# A nanobody against a helical face of an SCD domain-containing protein

The nanobody covers a largely hydrophobic surface, formed by helices and adjoining loops, on an SCD domain-containing protein from Euteleostomi. All structures and binding effects described here are computed predictions, not experimental measurements.

Target sequence: MMNSIFRGVFVHRYRDRLADIRATCIEELGLWLKMDPDNFLNDRCLKYLGWTLYDKQSPVRLQCVRALQGLYQEKEFIGRLELFTNRFKERILSMVLDKDPDVAVEVVNLLVSLLM

Starting nanobody: QVQLQESGGGLVQAGGSLRLSCAASGFTIGSNIMGWYRQAPGKEREFVAWIVREDLTLYADSVKGRFTISRDNAKNTVYLQMNSLKPEDTAVYYCARLALSGSSYGLYWGQGTQVTVSS

Structure prediction before any mutation:
């Protein structure tokens, strides 16, 4: 029930032309991934995070990196994230050079989580 | 051989200062993200500082304004200047290297240097 309501709203809002709306959507997705991983921690939902790493607006990329930080801090999720990690590792590595220094700093923190 | 060697630790009174050094060999620090972590007895290793690039440094909230990370590329050495030291800064301090080149990708640690701050 809750999964269907979230999906119905999310699939329209994560591509919204307003960066603030897109950032909020990704923040909410990050919370749901942690709160209800059985229903949300799957390849479809992770795909939205992967796409968002390429967002043109830095506040959206920042929320994406923060959502990923939250997931990788949970050691029990690491194995479930292996395919995502392998697919997006090169993009994440490149974001150390992100033009927004807030994004670059949070990407360093994310990479440390991946390696610890 | 790739190595990170910390030095400059010791015993210091509260309010004092220390400068830690991390001499690197086997790689060039200028092409790497260098930093410091610390571990107090009975606690997990915690973040202190990163120098991501010349104009981008990051500090833990607990050390902002008191600690300064820097590097000397000619000496291949990273520093941590620690001012206004408190007893809660007592820990083993580890130099950290986050290597991002493909064949060297990883997080690497030195042996650590003890800092003890007495009241």
């Amino acid at each position: 029930m809750m999964n269907s309501i979230f999906r119905g709203v999310f699939v329209h809002r994560y591509r919204d032309r307003l960066a603030d709306i897109r950032a909020t959507c990704i923040e909410e997705l990050g919370l749901w991934l942690k709160m209800d991983p059985d229903n949300f921690l799957n390849d479809r939902c992770l795909k939205y995070l992967g796409w968002t790493l390429y967002d043109k607006q830095s506040p959206v990329r920042l929320q994406c990196v923060r959502a990923l930080q939250g997931l990788y801090q949970e050691k029990e999720f690491i194995g479930r994230l292996e395919l995502f990690t392998n697919r997006f590792k090169e993009r994440i590595l490149s974001m150390v050079l992100d033009k927004d220094p807030d994004v670059a700093v949070e990407v360093v923190n994310l990479l440390v989580s991946l390696l610890m | 051989q790739v190595q990170l060697q910390e030095s400059g630790g010791g015993l210091v009174q509260a309010g004092g200062s220390l400068r830690l050094s991390c001499a690197a060999s086997g790689f060039t620090i200028g092409s790497n993200i260098m930093g410091w972590y610390r571990q107090a007895p009975g606690k997990e290793r915690e973040f202190v500082a990163w120098i991501v690039r010349e104009d981008l440094t990051l500090y833990a909230d607990s050390v902002k304004g008191r600690f300064t990370i820097s590097r000397d590329n000619a000496k291949n050495t990273v520093y941590l200047q620690m001012n206004s030291l408190k007893p809660e800064d007592t820990a083993v301090y580890y130099c950290a290297r986050l290597a991002l080149s493909g064949s060297s990708y990883g997080l690497y640690w030195g042996q650590g240097t003890q800092v003890t701050v007495s009241s």

Residues are numbered sequentially along each chain, without an antibody numbering scheme. Each variant is made from the best design so far, called the parent, and compared with it.

## CDR2 and CDR3 along the target helices

What happens when L98I moves a side-chain branch in the binder's CDR3?

Result: The variant ranks lower than the starting design. Leu98 rests against target Leu111, whereas the isoleucine variant has no reliable predicted placement. The two residues are equal in size and similarly hydrophobic, so shape probably matters here.

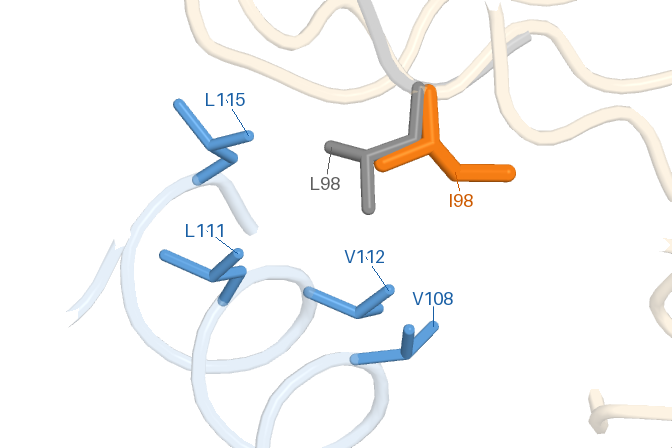
L98I overlaid on the parent's pose, with the old side chain gray, the new one orange, and target Val108, Leu111, Val112 and Leu115 blue. Only one of the repeated predictions is pictured each time, with dashes for its possible hydrogen bonds; the discussion ignores those that don't recur across predictions.

How does L58I in CDR2 fare together with L98D in CDR3?

Result: Computed binding goes down sharply. In the parent, Leu58 meets target Val105 and Leu98 meets target Leu111; the variant's contacts are uncertain. Burying a charged aspartate among hydrocarbon side chains is probably costly, though L58I may also contribute.

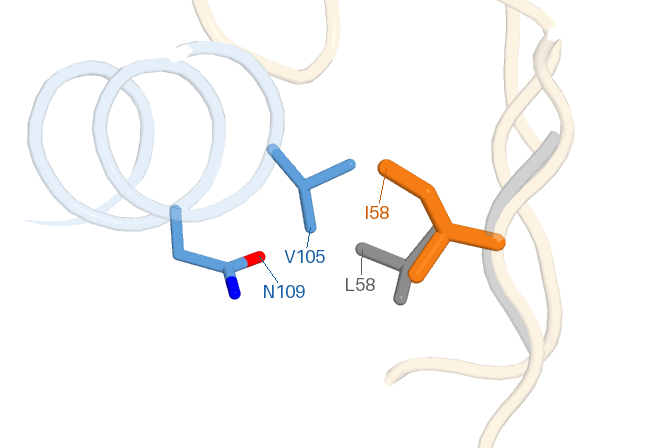
L58I overlaid on the parent's pose, beside target Val105 and Asn109.

What do L56N in CDR2 and L100Y in CDR3 do as a pair?

Result: The pair underperforms in silico. Binder Leu56 covers target Pro101 and Val105, and binder Leu100 lies against target Val96. No dependable pose emerges for the variant. Asparagine's polarity or tyrosine's bulk could be a poor match for these nonpolar spots.

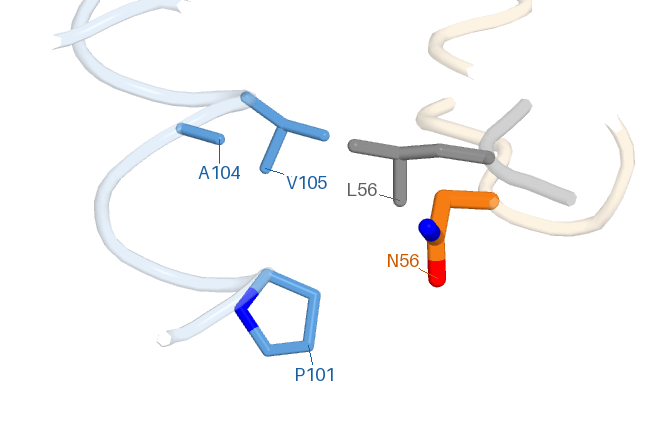
L56N near target Pro101, Ala104 and Val105.

What is the effect of a smaller ring in CDR3, through Y105H?

Result: The variant is predicted to bind more weakly. Tyr105 spans target Lys89, Leu93 and Leu115. The smaller, more polar histidine may cover that patch less well, although its position cannot be modelled with confidence.

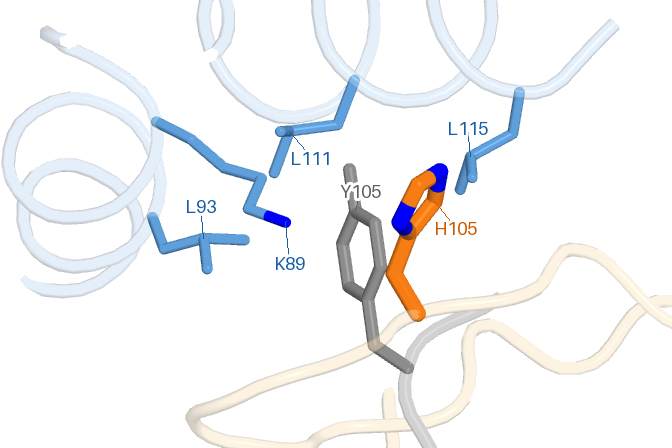
Y105H overlaid on the parent's pose, with target Lys89, Leu93, Leu111 and Leu115.

How does the binder respond to L58V in CDR2 plus G106M in CDR3?

Result: It ranks far lower, and its placement is unresolved. In the parent, Leu58 contacts target Val105 while Gly106 only grazes target Leu115. Valine may fall short, or methionine may crowd the loop; the pair does not separate these possibilities.

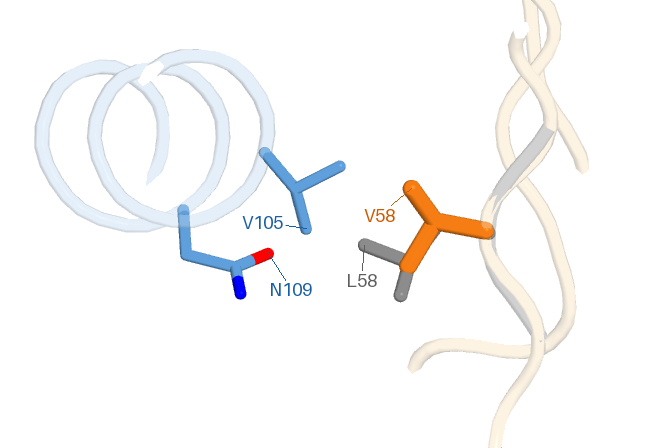
L58V overlaid on the parent's pose, next to target Val105 and Asn109.

What if that CDR3 glycine changes alone, as G106Y?

Result: The variant is inferior by the score. Gly106 sits at the fringe of target Leu115, and no trustworthy contacts can be assigned to the tyrosine. The loop may need glycine's small size or backbone freedom, which would also fit the variant containing G106M.

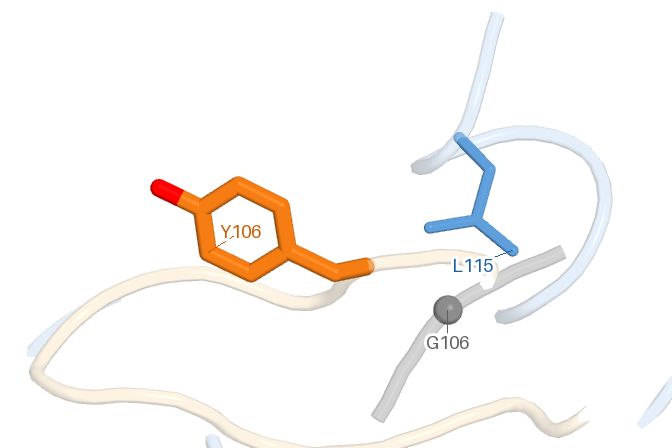
G106Y beside target Leu115.

What does one more carbon do in CDR2, with V52I?

Result: Computed binding goes up sharply, and this variant becomes the parent. Val52 contacts target Val108, while Ile52 reaches both Val105 and Val108. Isoleucine keeps valine's branching near the backbone and probably fills spare room between the target valines. Elsewhere, binder framework residue Tyr37 gains a contact with target Met116.

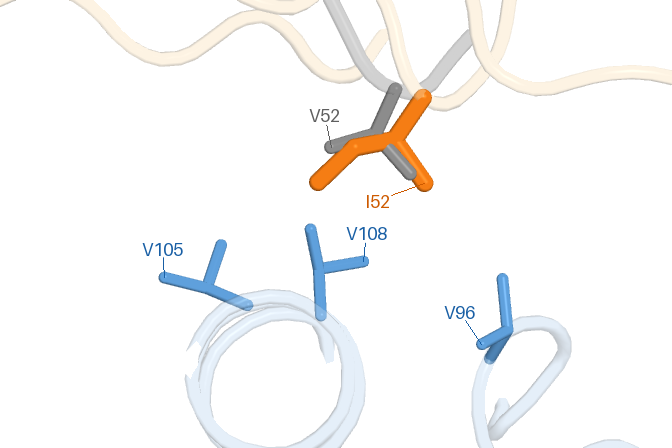
V52I with target Val96, Val105 and Val108.

## CDR2 at the valine patch and nearby loop, with CDR3 alongside

What follows from combining W50I and R53V in CDR2?

Result: The variant ranks far below the new parent. There, Trp50 lies across target Val108 and Val112, and Arg53 hydrogen-bonds to the backbone of target Asp98. The variant has no convincing pose. Isoleucine offers less surface and valine's side chain cannot hydrogen-bond, so either mutation could be responsible.

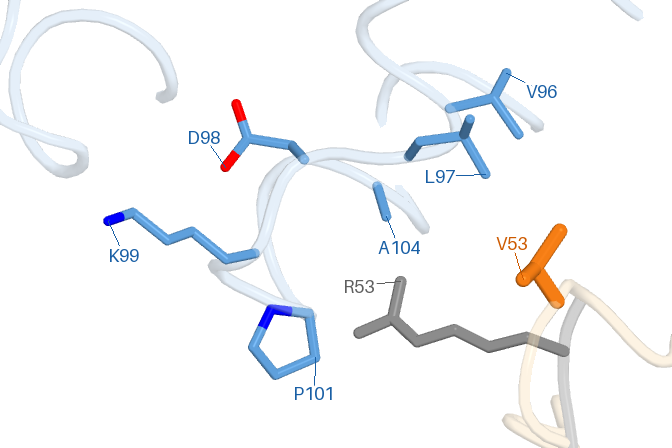
R53V overlaid on the parent's pose, near target Val96, Leu97, Asp98 and Lys99.

How do W50Y in CDR2 and Y105T in CDR3 compare with the parent?

Result: They underperform by a wide margin in silico. Tyr50 keeps tryptophan's contacts with target Val108 and Val112, but Thr105 loses tyrosine's hold on target Lys89, Leu93 and Leu115. Binder Tyr37 also parts from target Met116, and binder Leu107 from target Leu115. This points toward Y105T without isolating it.

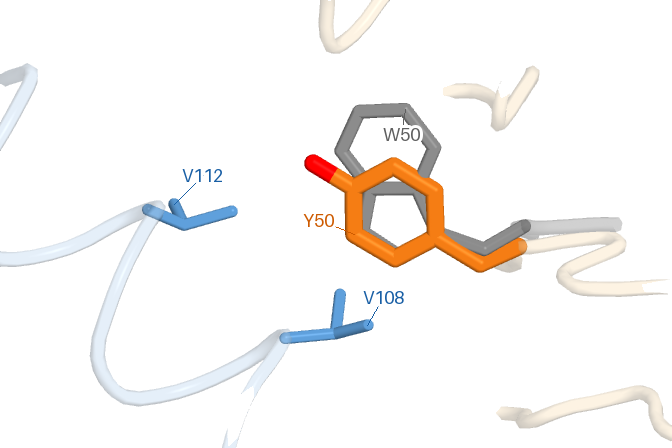
W50Y against target Val108 and Val112.

What happens with methionine in both CDR2 and CDR3, through L56M and G106M?

Result: Predicted binding is much weaker. The parent's Leu56 sits on target Pro101 and Val105, and its Gly106 skims target Leu115; neither methionine can be placed reliably. The loss fits a preference for glycine at binder position 106, though L56M may share the cost.

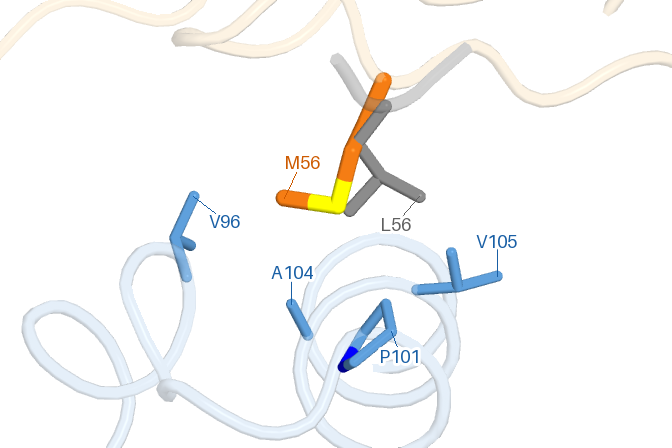
L56M with target Val96, Pro101, Ala104 and Val105.

What comes of exchanging leucines for rings, with L58H in CDR2 and L98W in CDR3?

Result: The variant is far inferior by the score, and its contacts remain uncertain. In this parent, Leu58 meets target Val105, while Leu98 lightly brushes target Val108, Leu111, Val112 and Leu115. Tryptophan may overfill that space, and histidine may be too polar beside a valine.

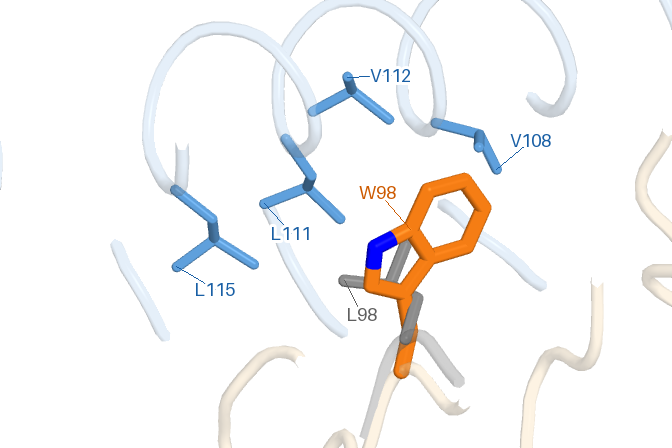
L98W among target Val108, Leu111, Val112 and Leu115.

Where does I52V rank when paired with L58Y, also in CDR2?

Result: It ranks far lower. The parent's Ile52 and Leu58 share target Val105, with Ile52 also on Val108, and the variant lacks a well-defined pose. Undoing V52I could explain a large loss by itself, so little can be concluded about Tyr58.

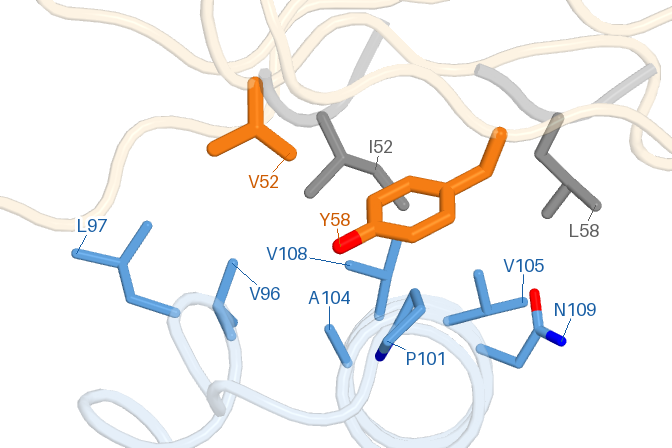
I52V and L58Y near target Val96, Val105, Val108 and Asn109.

What does a much larger CDR2 side chain do, with I52W?

Result: Computed binding goes down. Trp52 retains isoleucine's contacts with target Val105 and Val108, adds Ala104, and hydrogen-bonds to the backbone of target Val96. These contacts do not explain the decline, though accommodating so large a ring may introduce strain.

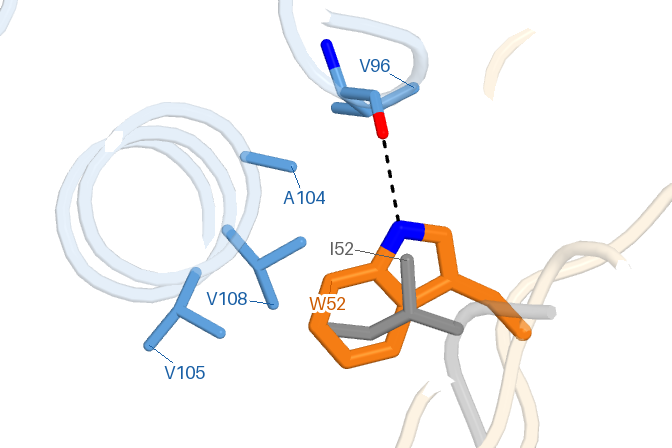
I52W with target Val96, Ala104, Val105 and Val108.

How does R53K in CDR2 perform alongside Y105I in CDR3?

Result: The variant is predicted to bind much more weakly. Lys53 keeps the positive charge but loses arginine's hydrogen bond to target Asp98, merely grazing Leu97. Ile105 only brushes target Leu93 and Leu115, where tyrosine covers both and Lys89. Binder Tyr37 also loses target Met116. Both mutations plausibly contribute.

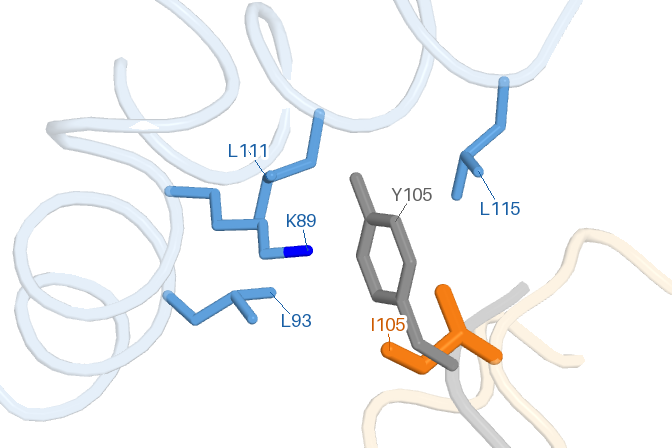
Y105I facing target Lys89, Leu93, Leu111 and Leu115.

## The end of CDR3, and CDR1

What changes when L107F puts an aromatic ring late in CDR3?

Result: The variant underperforms in silico. Phe107 keeps leucine's contacts with target Leu115 and Met116 and adds Val112. Binder Leu98 settles against target Leu111, and binder Trp109 replaces Tyr37 against target Met116. The rearrangement may carry a cost, but the contacts give no clear reason for the loss.

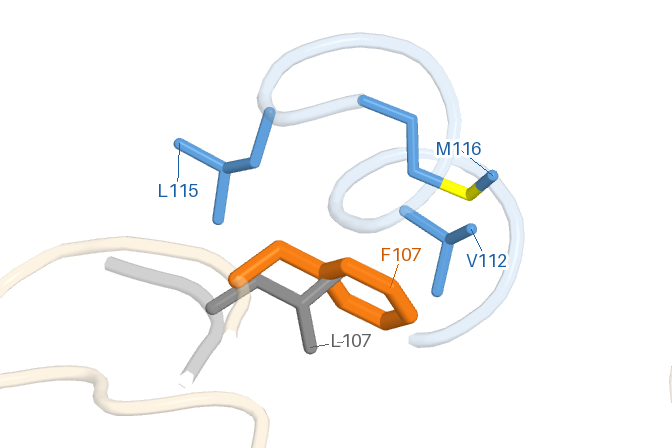
L107F beside target Val112, Leu115 and Met116.

What is the effect of I29F and N32Y in CDR1?

Result: The pair ranks lower. Neither position makes a lasting contact with the target before or after mutation, so any explanation is indirect, perhaps a change in loop shape.

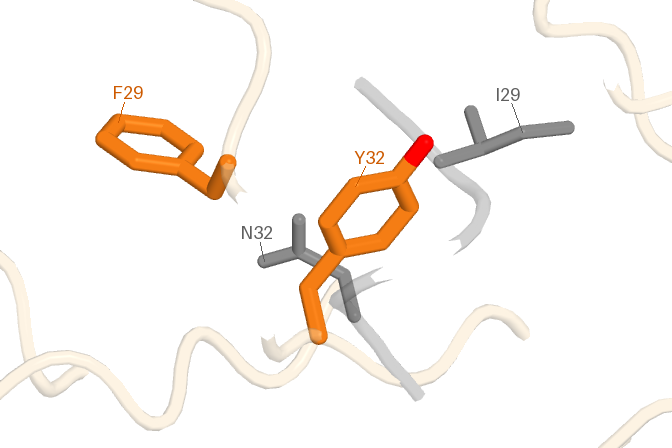
I29F and N32Y, with the parent overlaid on the variant's pose and no target residue close enough to draw.

## The Asp98 loop and the leucine patch of the target

How do the adjacent CDR2 mutations I52L and R53N fare?

Result: Computed binding falls steeply, and the variant cannot be positioned with confidence. Leucine branches differently and may fit target Val105 and Val108 less well than Ile52 does. Asparagine may be too short to replace Arg53 at the backbone of target Asp98.

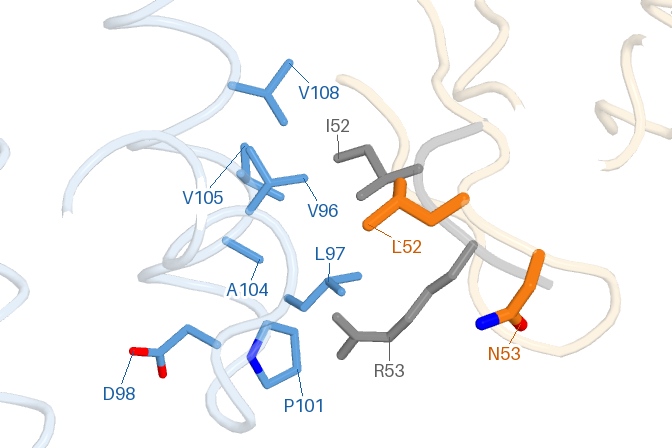
I52L and R53N near target Val96, Asp98, Val105 and Val108.

What happens when R53G alone removes that CDR2 side chain?

Result: The variant ranks far lower and yields no reliable pose. Glycine has no side chain to reproduce arginine's hydrogen bond to target Asp98, and it may also loosen the loop. Together with the valine, lysine and asparagine variants, this suggests that arginine's reach and hydrogen-bonding group matter.

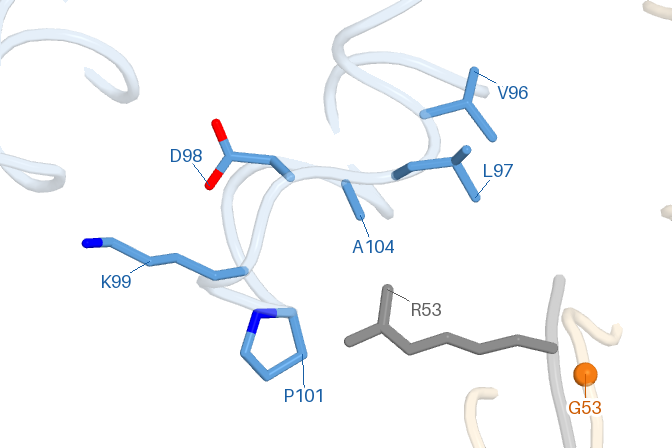
R53G beside target Val96, Leu97, Asp98 and Lys99.

What do L100I and Y105F do together in CDR3?

Result: The variant outperforms the parent in silico, and both mutations are kept. Ile100 contacts target Val96, as leucine does. Phe105 retains target Lys89, Leu93 and Leu115 and adds Leu111, against which binder Leu98 now also rests. Removing tyrosine's hydroxyl may help the ring settle among the leucines, but neither mutation is tested alone.

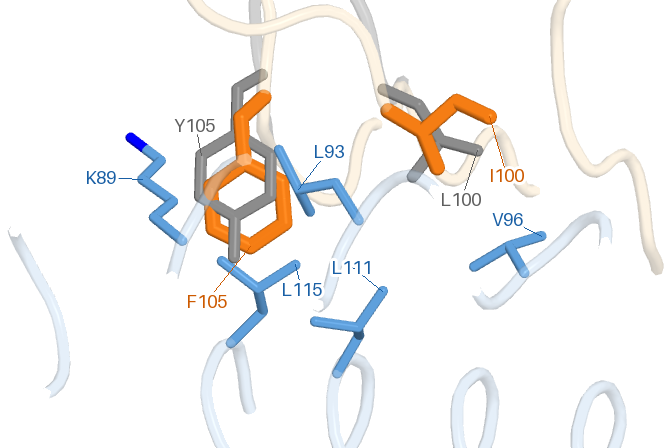
L100I and Y105F with target Lys89, Leu93, Val96, Leu111 and Leu115.

## The interface as a whole

The best design carries V52I, L100I and Y105F. It ranks far higher than the start, and its interface is predicted with moderate confidence.

Final nanobody: QVQLQESGGGLVQAGGSLRLSCAASGFTIGSNIMGWYRQAPGKEREFVAWIIREDLTLYADSVKGRFTISRDNAKNTVYLQMNSLKPEDTAVYYCARLAISGSSFGLYWGQGTQVTVSS

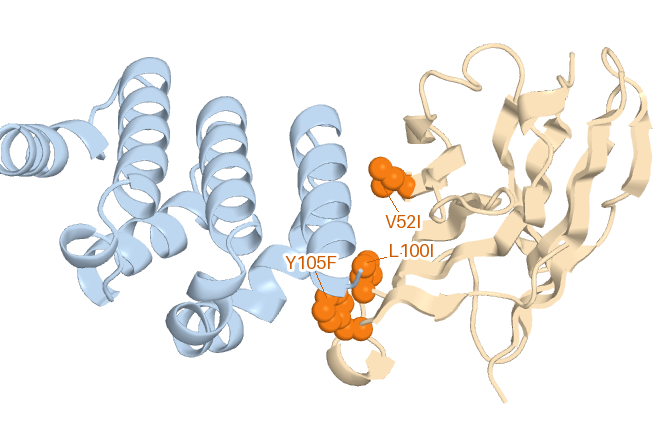
The final complex, with the target pale blue, the binder pale orange and the side chains that differ from the start as orange spheres.

The predictions favor closely fitted hydrophobic side chains with a polar anchor. In CDR2, that means isoleucine at position 52, bridging target Val105 and Val108, and arginine at 53, reaching the backbone of target Asp98. Binder Trp50, Leu56 and Leu58 cover the surrounding valines and proline, though their individual importance is less certain because they change only in pairs.

In CDR3, the predictions favor a largely nonpolar aromatic ring at position 105 over the target's leucine patch, with Phe105 ranking best in combination with Ile100 against target Val96. They also favor leucine at binder positions 98 and 107 and glycine at 106. Binder Ile33 and Tyr37 complete the modelled interface at target Val96 and Met116, respectively.

The predictions argue against replacing binder Arg53 or Gly106, shrinking the ring at 105 and, more tentatively, putting polar groups in place of the interface leucines. Extra bulk also deserves caution: binder Trp52 and Phe107 each touch more of the target, yet both lower computed binding.